The target is a DUF5666 domain-containing protein from Limisphaerales, possibly a single domain of it.

Target sequence: MAATAIMLGATMVQGAAAPSQNTVPPPAAKTSKRNPPFVGVVQKVDITKGTLTLNGKDGGRVFYVTSESRITKNGQPAKLTDAKVGEEAAGTFKDEDGKRYAVTLRLGPKPEPNPATK

Starting minibinder: SLRAVRRMLRRIFEVLKEEFERPGGYSKEEIYRYFREYAYEMVFGDGRDSPESRRLVERAIRRFRRYLESQ

Predicted starting complex, target first:
Amino acid sequence: MAATAIMLGATMVQGAAAPSQNTVPPPAAKTSKRNPPFVGVVQKVDITKGTLTLNGKDGGRVFYVTSESRITKNGQPAKLTDAKVGEEAAGTFKDEDGKRYAVTLRLGPKPEPNPATK
Amino acid sequence: SLRAVRRMLRRIFEVLKEEFERPGGYSKEEIYRYFREYAYEMVFGDGRDSPESRRLVERAIRRFRRYLESQ
């Protein structure tokens, strides 16, 4: 763990006195940054509201799935109705109006592509 | 079950590793924070909190941190 102490040390430089607070607006220098990822286990699917709930505290993580969401299951095009409780789910989302909208949604386990563990 | 937790921790590792490695990706600190958050959700959101599950989560977190520090 060669760099562990360095990273922790930088974090520890936050002084006890943060008078005006380090409310540094993160430079949105990531104008090209991708939508944040998500990954988890499906706990609930609500076809009527168009939502998918993944495991998490406080009743789970709710993602809105719309006609703009790109949904796949095992690498093939899919629909929200193909999601099953207990299944793995991963993808990317965007936050809009305090709600998470799935941009991409991949359902189901992904076979490990190991032709020989080489 | 613990097997399911272990499988999901491996999946979380794979997903976040791919996202970190993509161009325009997240900082090491940010992706590590996502990893910890999602890994711990495996034991808390479903009532699977146990010493064995927590040990699996903590081991996965150490593995991911080592991966990041080697980058």

All structures and changes in binding described here come from prediction, not from experiment.

The first variant, Arg10→Tyr/Glu19→Ile/Tyr26→Gln, ranked far worse than the starting design, which remained the reference. In the binder's first helix, Arg10 had made no lasting contact and Glu19 had rested on target Pro37. Tyr26, in the loop between the helices, had covered target Pro36 and Pro37 and hydrogen-bonded to the backbone of Arg34 and Asn35. The variant could not be placed reliably. Losing that ring was a plausible cause, though not an isolated one.

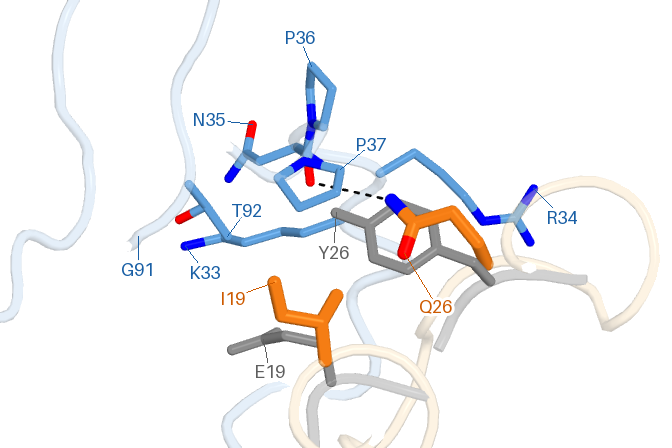
Tyr26→Gln and Glu19→Ile near target Arg34 to Pro37, with old side chains gray, new ones orange and target residues blue. These views use one predicted model apiece and draw its polar contacts as dashes; the text follows the consensus of the predictions, so the two can differ.

With Val15→Leu, predicted affinity fell sharply. This first-helix valine had packed against Val39 on a target strand, and leucine left no credible complex. Both are hydrophobic, so the likely problem was fitting a longer side chain into a close contact.

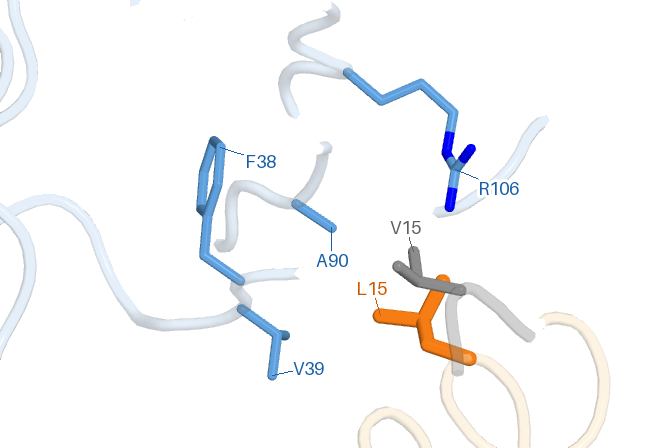
Val15→Leu beside target Val39 and Ala90.

Arg11→Phe/Tyr34→Trp ranked better and became the reference. In the first helix, Arg11 had sat near the like charge of target Arg106, whereas phenylalanine lay across target Val39, Glu88, Ala89 and Ala90. In the second, Tyr34 had only grazed target Pro36 and Pro37, and the larger tryptophan packed on both. Binder Glu18 also gained a salt bridge to target Arg106, although binder Met8 lost its packing. Less repulsion and more buried nonpolar surface could each have helped.

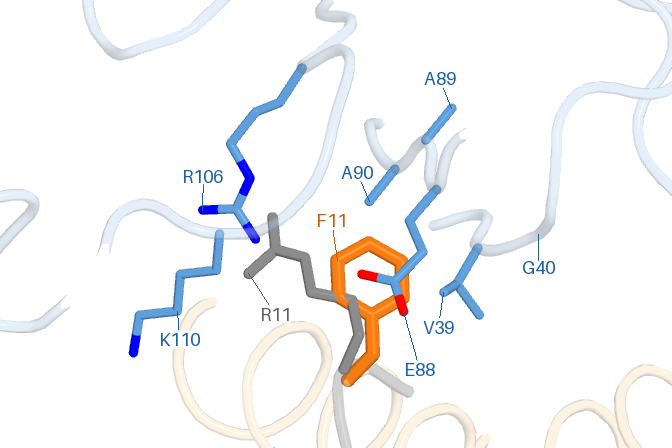
Arg11→Phe among target Val39, Glu88, Ala90 and Arg106.

Glu19→Asp/Asp46→Tyr was much less likely to bind, by the model. The shorter acid at 19 hardly reached target Pro37. At the end of the second helix, Tyr46 traded a hydrogen bond to target Asn55 for packing on Val41, and binder Pro23 lost a backbone hydrogen bond to target Arg34. The new packing apparently did not offset these losses.

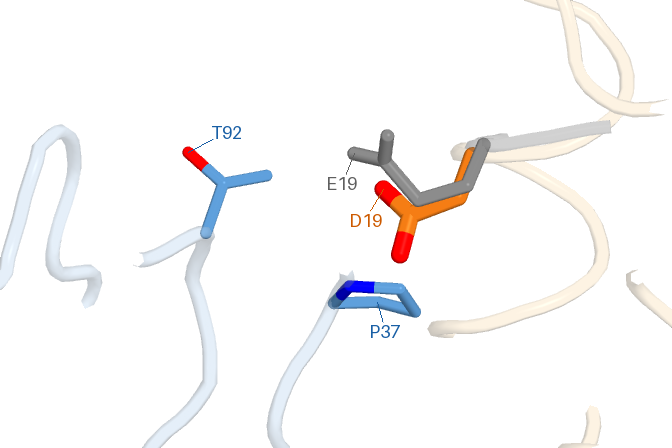
Glu19→Asp near target Pro37 and Thr92.

Predicted affinity rose with Glu30→Asn, which was kept. This second-helix glutamate had touched target Thr31, while asparagine found no regular partner, and binder Phe11 slipped off target Ala90. The contacts did not explain the gain.

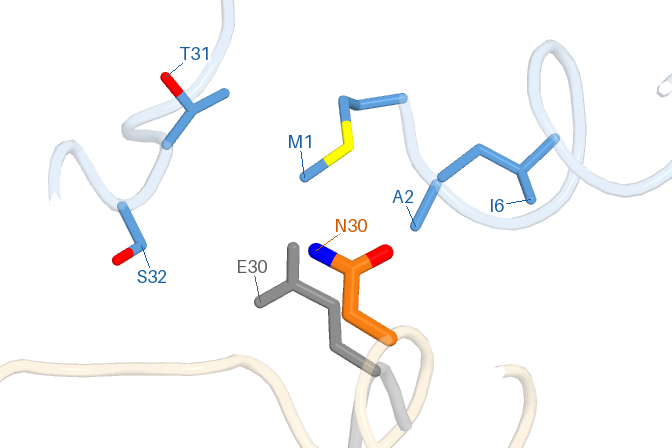
Glu30→Asn near target Thr31 and Ser32.

Ile12→Leu/Asp46→Gly ranked better and was carried forward. Leucine, in the first helix, kept isoleucine's contact with target Val39, and position 46 only brushed target Asn55 before and after. The differences lay elsewhere: binder Phe11 regained target Ala90, Leu16 reached target Val39, and Glu19 formed a salt bridge with target Arg34, while Met42 left target Asn55. The first helix may have seated more snugly, through either mutation.

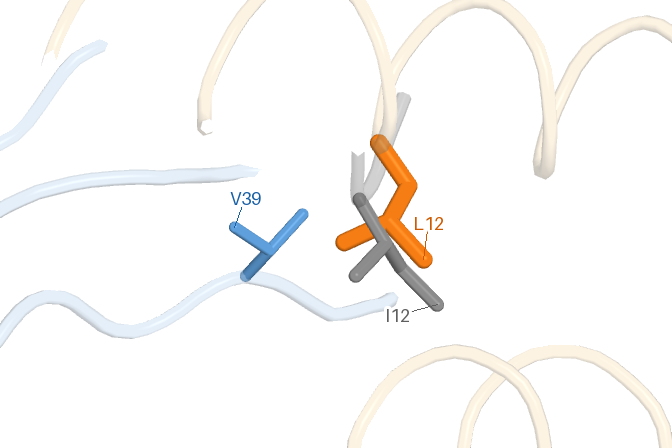
Ile12→Leu against target Val39.

By the model, Tyr26→Phe/Ile31→Trp/Glu41→Asp was more likely to bind, and it became the reference. Phe26 still covered target Arg34 to Pro36, without tyrosine's hydrogen bond or its Pro37 contact. In the second helix, Ile31 had made no persistent contact, but tryptophan reached target Arg34 and Pro37. Asp41 kept the salt bridge to target Arg61 and the contact with Gly56, and also packed against that arginine. Aromatic faces suit proline rings and arginine side chains, making Trp31 an attractive, if untested, explanation.

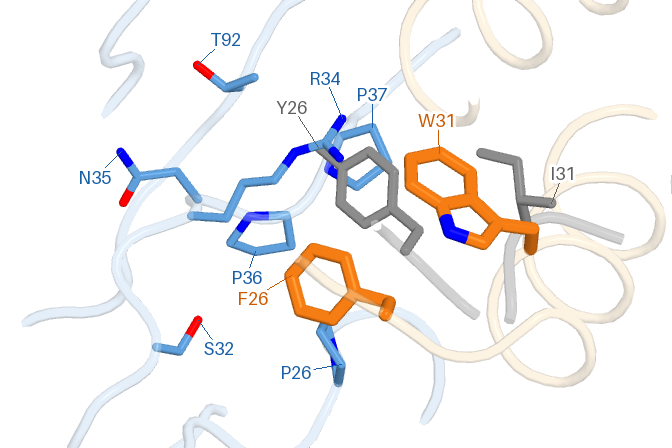
Tyr26→Phe and Ile31→Trp around target Arg34, Pro36 and Pro37.

Leu16→Phe/Glu37→Gln ranked far worse and gave no dependable binding mode. First-helix Leu16 had packed on target Pro37 and Val39, whereas second-helix Glu37 had no stable partner on the target. Suspicion therefore fell on the bulkier ring at 16.

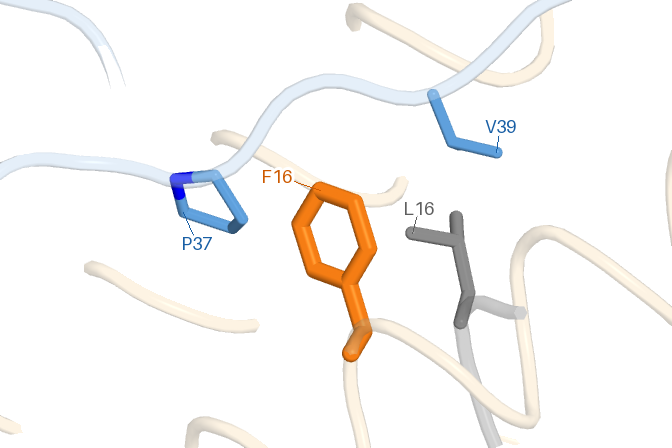
Leu16→Phe beside target Pro37 and Val39.

Phe20→Trp lowered predicted affinity steeply. Near the end of the first helix, phenylalanine had just skimmed target Arg34, and tryptophan made no consistent contact. Binder Gly24 lost its backbone hydrogen bond to that arginine, and Trp31 lost its packing on it. The larger ring probably acted indirectly, disturbing the residues that held the arginine.

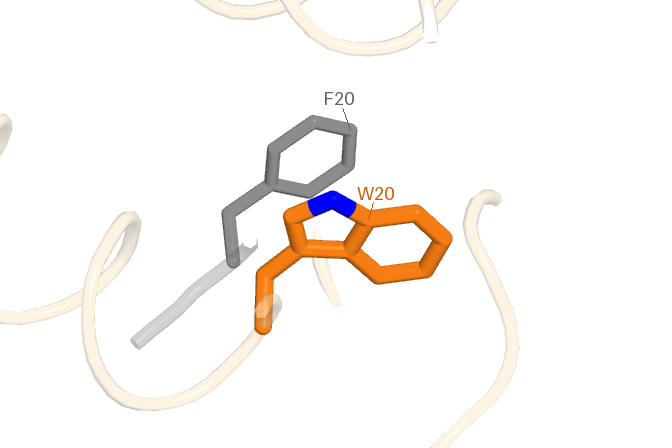
Phe20→Trp, with no target residue close enough to draw.

Arg22→Pro left the binder far less likely to bind, by the model, and without a convincing placement. Despite their like charges, this loop arginine had packed against target Arg34 and shared a backbone hydrogen bond with it. Proline lacks an amide hydrogen and restricts the backbone, so it may have distorted the loop as well as removing the long side chain.

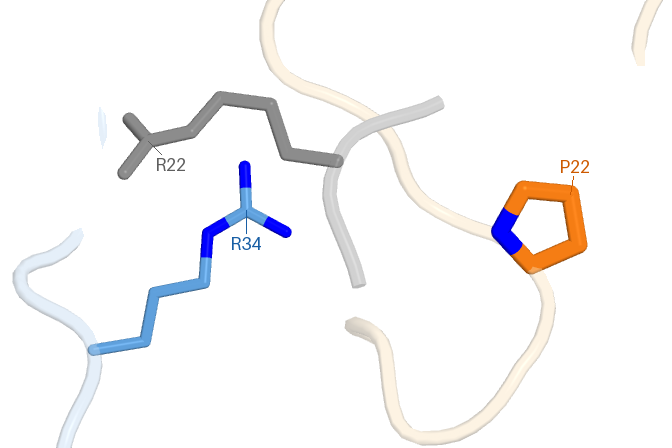
Arg22→Pro near target Arg34, with the variant laid onto the earlier pose.

Predicted affinity dropped heavily for Arg7→Tyr/Glu19→Trp/Arg33→Val. First-helix Arg7 had lain against target Glu88, Glu19 had held target Arg34 by a salt bridge and a backbone hydrogen bond, and second-helix Arg33 had no fixed partner. No reliable complex emerged. Tryptophan could not replace the charge pair, but the other mutations may also have contributed.

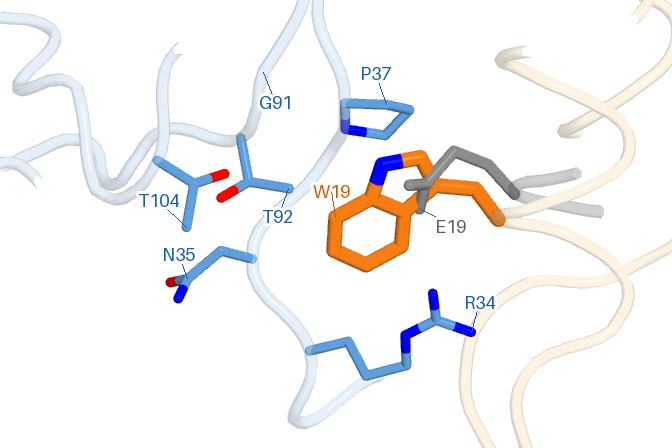
Glu19→Trp near target Arg34, Pro37 and Thr92.

Met8→Lys/Phe11→Tyr/Phe26→Trp ranked much worse, with no settled orientation on the target. First-helix Met8 had packed on target Val41, Phe11 on the patch around target Ala90, and Phe26 on target Arg34 to Pro36. A charge and a hydroxyl entered largely nonpolar contacts while the loop's ring grew, and any of these could have been costly.

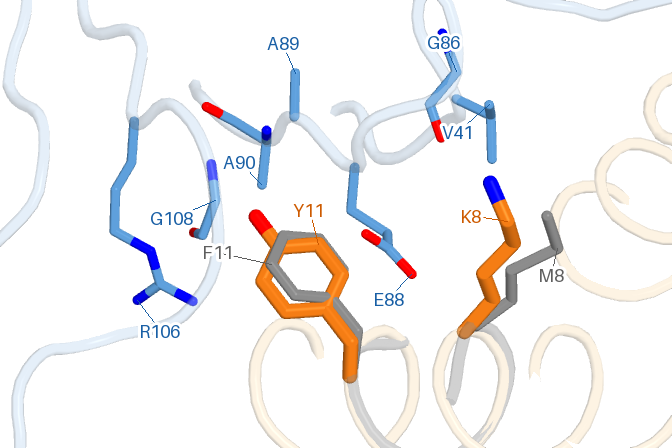
Phe11→Tyr and Met8→Lys near target Val41, Glu88 and Ala90, with the variant laid onto the earlier pose.

For Arg22→Gln/Tyr38→Thr/Met42→Val, predicted affinity fell a long way. In the second helix, Tyr38 had hydrogen-bonded to the backbone of target Pro37 and packed along Pro37 to Val39, with Met42 continuing along Val39 to Val41. Their smaller replacements scarcely reached the strand, and Gln22 kept only its packing on target Arg34. The binder shifted, finding target Thr92 and Thr31 but pulling its Val15 and Leu16 off target Val39. The long side chains had probably helped fix its position.

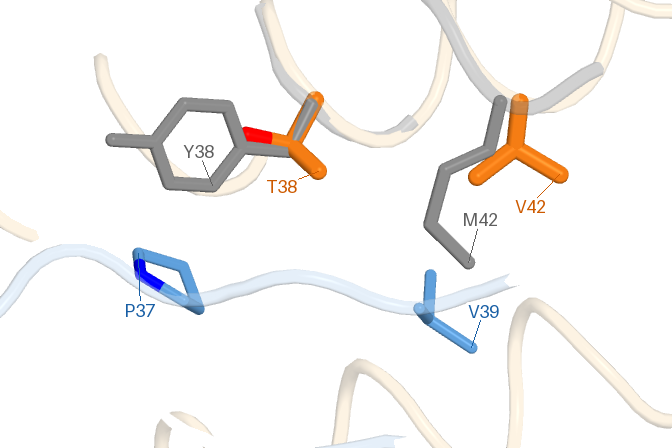
Tyr38→Thr and Met42→Val by target Pro37 and Val39, with the old binder laid onto the new pose.

Arg7→Tyr/Glu18→Gln/Phe26→Tyr was far less likely to bind, by the model, and its position was uncertain. It removed the arginine beside target Glu88 and the first-helix charge paired with target Lys110. Tyrosine at 26 had served against the target's Arg34 loop in earlier references, so the lost charges seemed likelier causes, although the ring now had different neighbours.

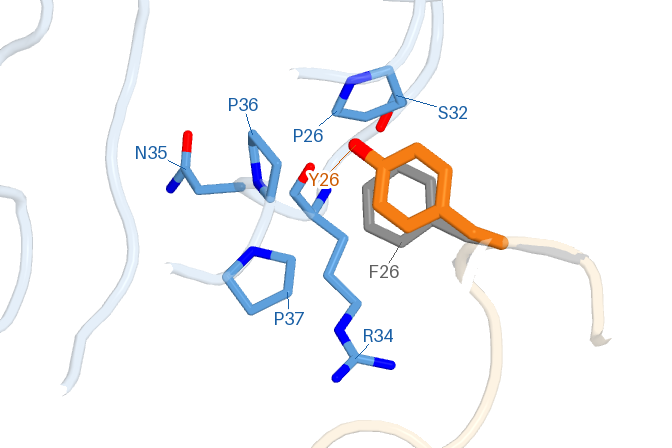
Phe26→Tyr near target Arg34 to Pro37, with the variant laid onto the earlier pose.

Arg22→Asp/Gly25→Ala/Tyr38→His ranked far below the reference and could not be docked convincingly. An acid at 22 might seem a natural partner for target Arg34, but it came with the loss of a flexible loop glycine at the edge of that arginine. Histidine was also probably too short to reproduce tyrosine's hydrogen bond to target Pro37. These effects could not be separated.

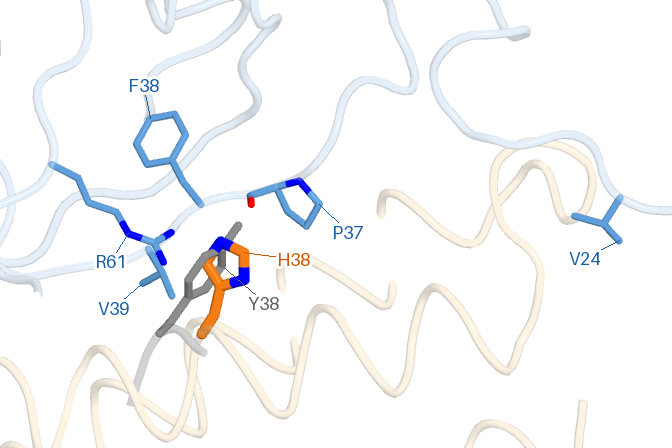
Tyr38→His near target Pro37, Phe38 and Val39.

Leu16→Phe alone caused a large fall in predicted affinity, again with no trustworthy complex. The earlier double mutant thus had not needed Glu37→Gln to fare badly. The space against target Pro37 and Val39 apparently fitted leucine but not a rigid ring.

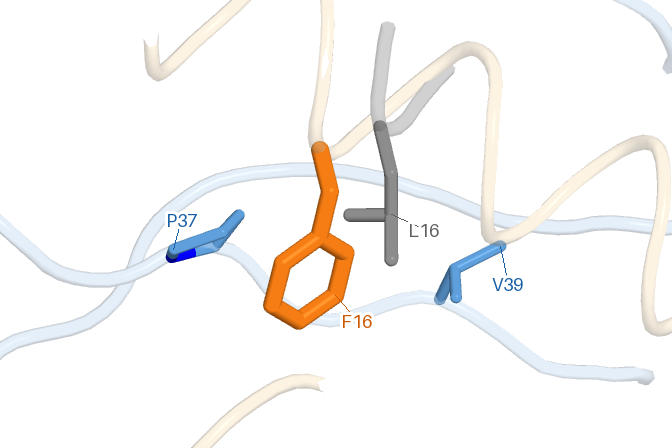
Leu16→Phe against target Pro37 and Val39.

Phe11→Leu/Arg22→Met ranked much worse and yielded no well-defined complex. Leucine offered less surface than the ring that had spanned target Val39, Glu88 to Ala90 and Pro109, while methionine removed a charge beside target Arg34. Relieving that apparent repulsion was not enough, at least in this pairing.

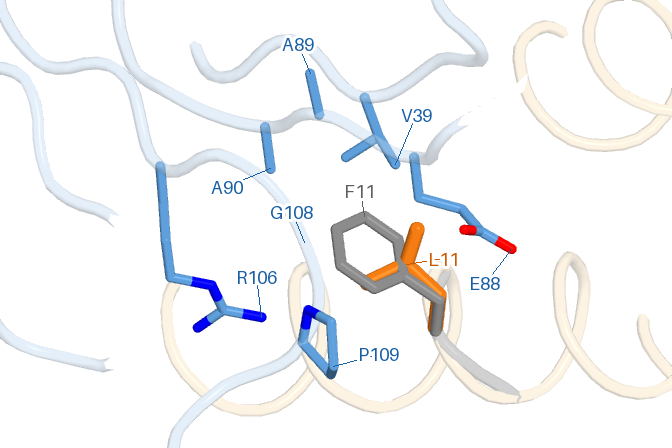
Phe11→Leu among target Val39, Ala90 and Pro109, with the variant laid onto the earlier pose.

The best design combined Arg11→Phe/Ile12→Leu/Tyr26→Phe/Glu30→Asn/Ile31→Trp/Tyr34→Trp/Glu41→Asp/Asp46→Gly. It ranked far better than the start, with a confidently predicted interface.

Final sequence: SLRAVRRMLRFLFEVLKEEFERPGGFSKENWYRWFREYAYDMVFGGGRDSPESRRLVERAIRRFRRYLESQ

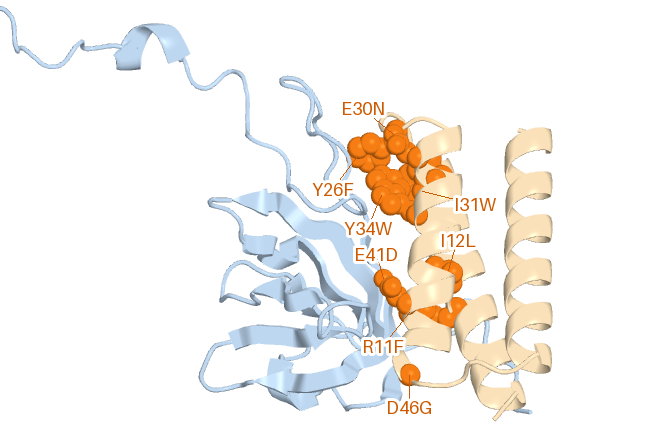
The final complex, with the target pale blue, the binder pale orange and the changed side chains as orange spheres.

The predictions favor a closely fitted hydrophobic surface over target Pro37 to Val41, supplied by binder Met8, Leu12, Val15, Leu16, Tyr38 and Met42, with Phe11 extending it to target Ala90. They favor aromatic rings at binder 26, 31 and 34 around target Arg34 to Pro37, and a tyrosine at 38 to reach the target backbone. At the edges, the preferred design placed acids at 18, 19 and 41 opposite target Lys110, Arg34 and Arg61, and kept Arg7 and Arg22, although most of this evidence came from combined mutations. The clearest things to avoid are extra bulk at binder 15, 16 or 20 and proline at 22. More tentatively, the predictions disfavor shortening 38 and 42 or putting polar or charged groups at 8 and 11.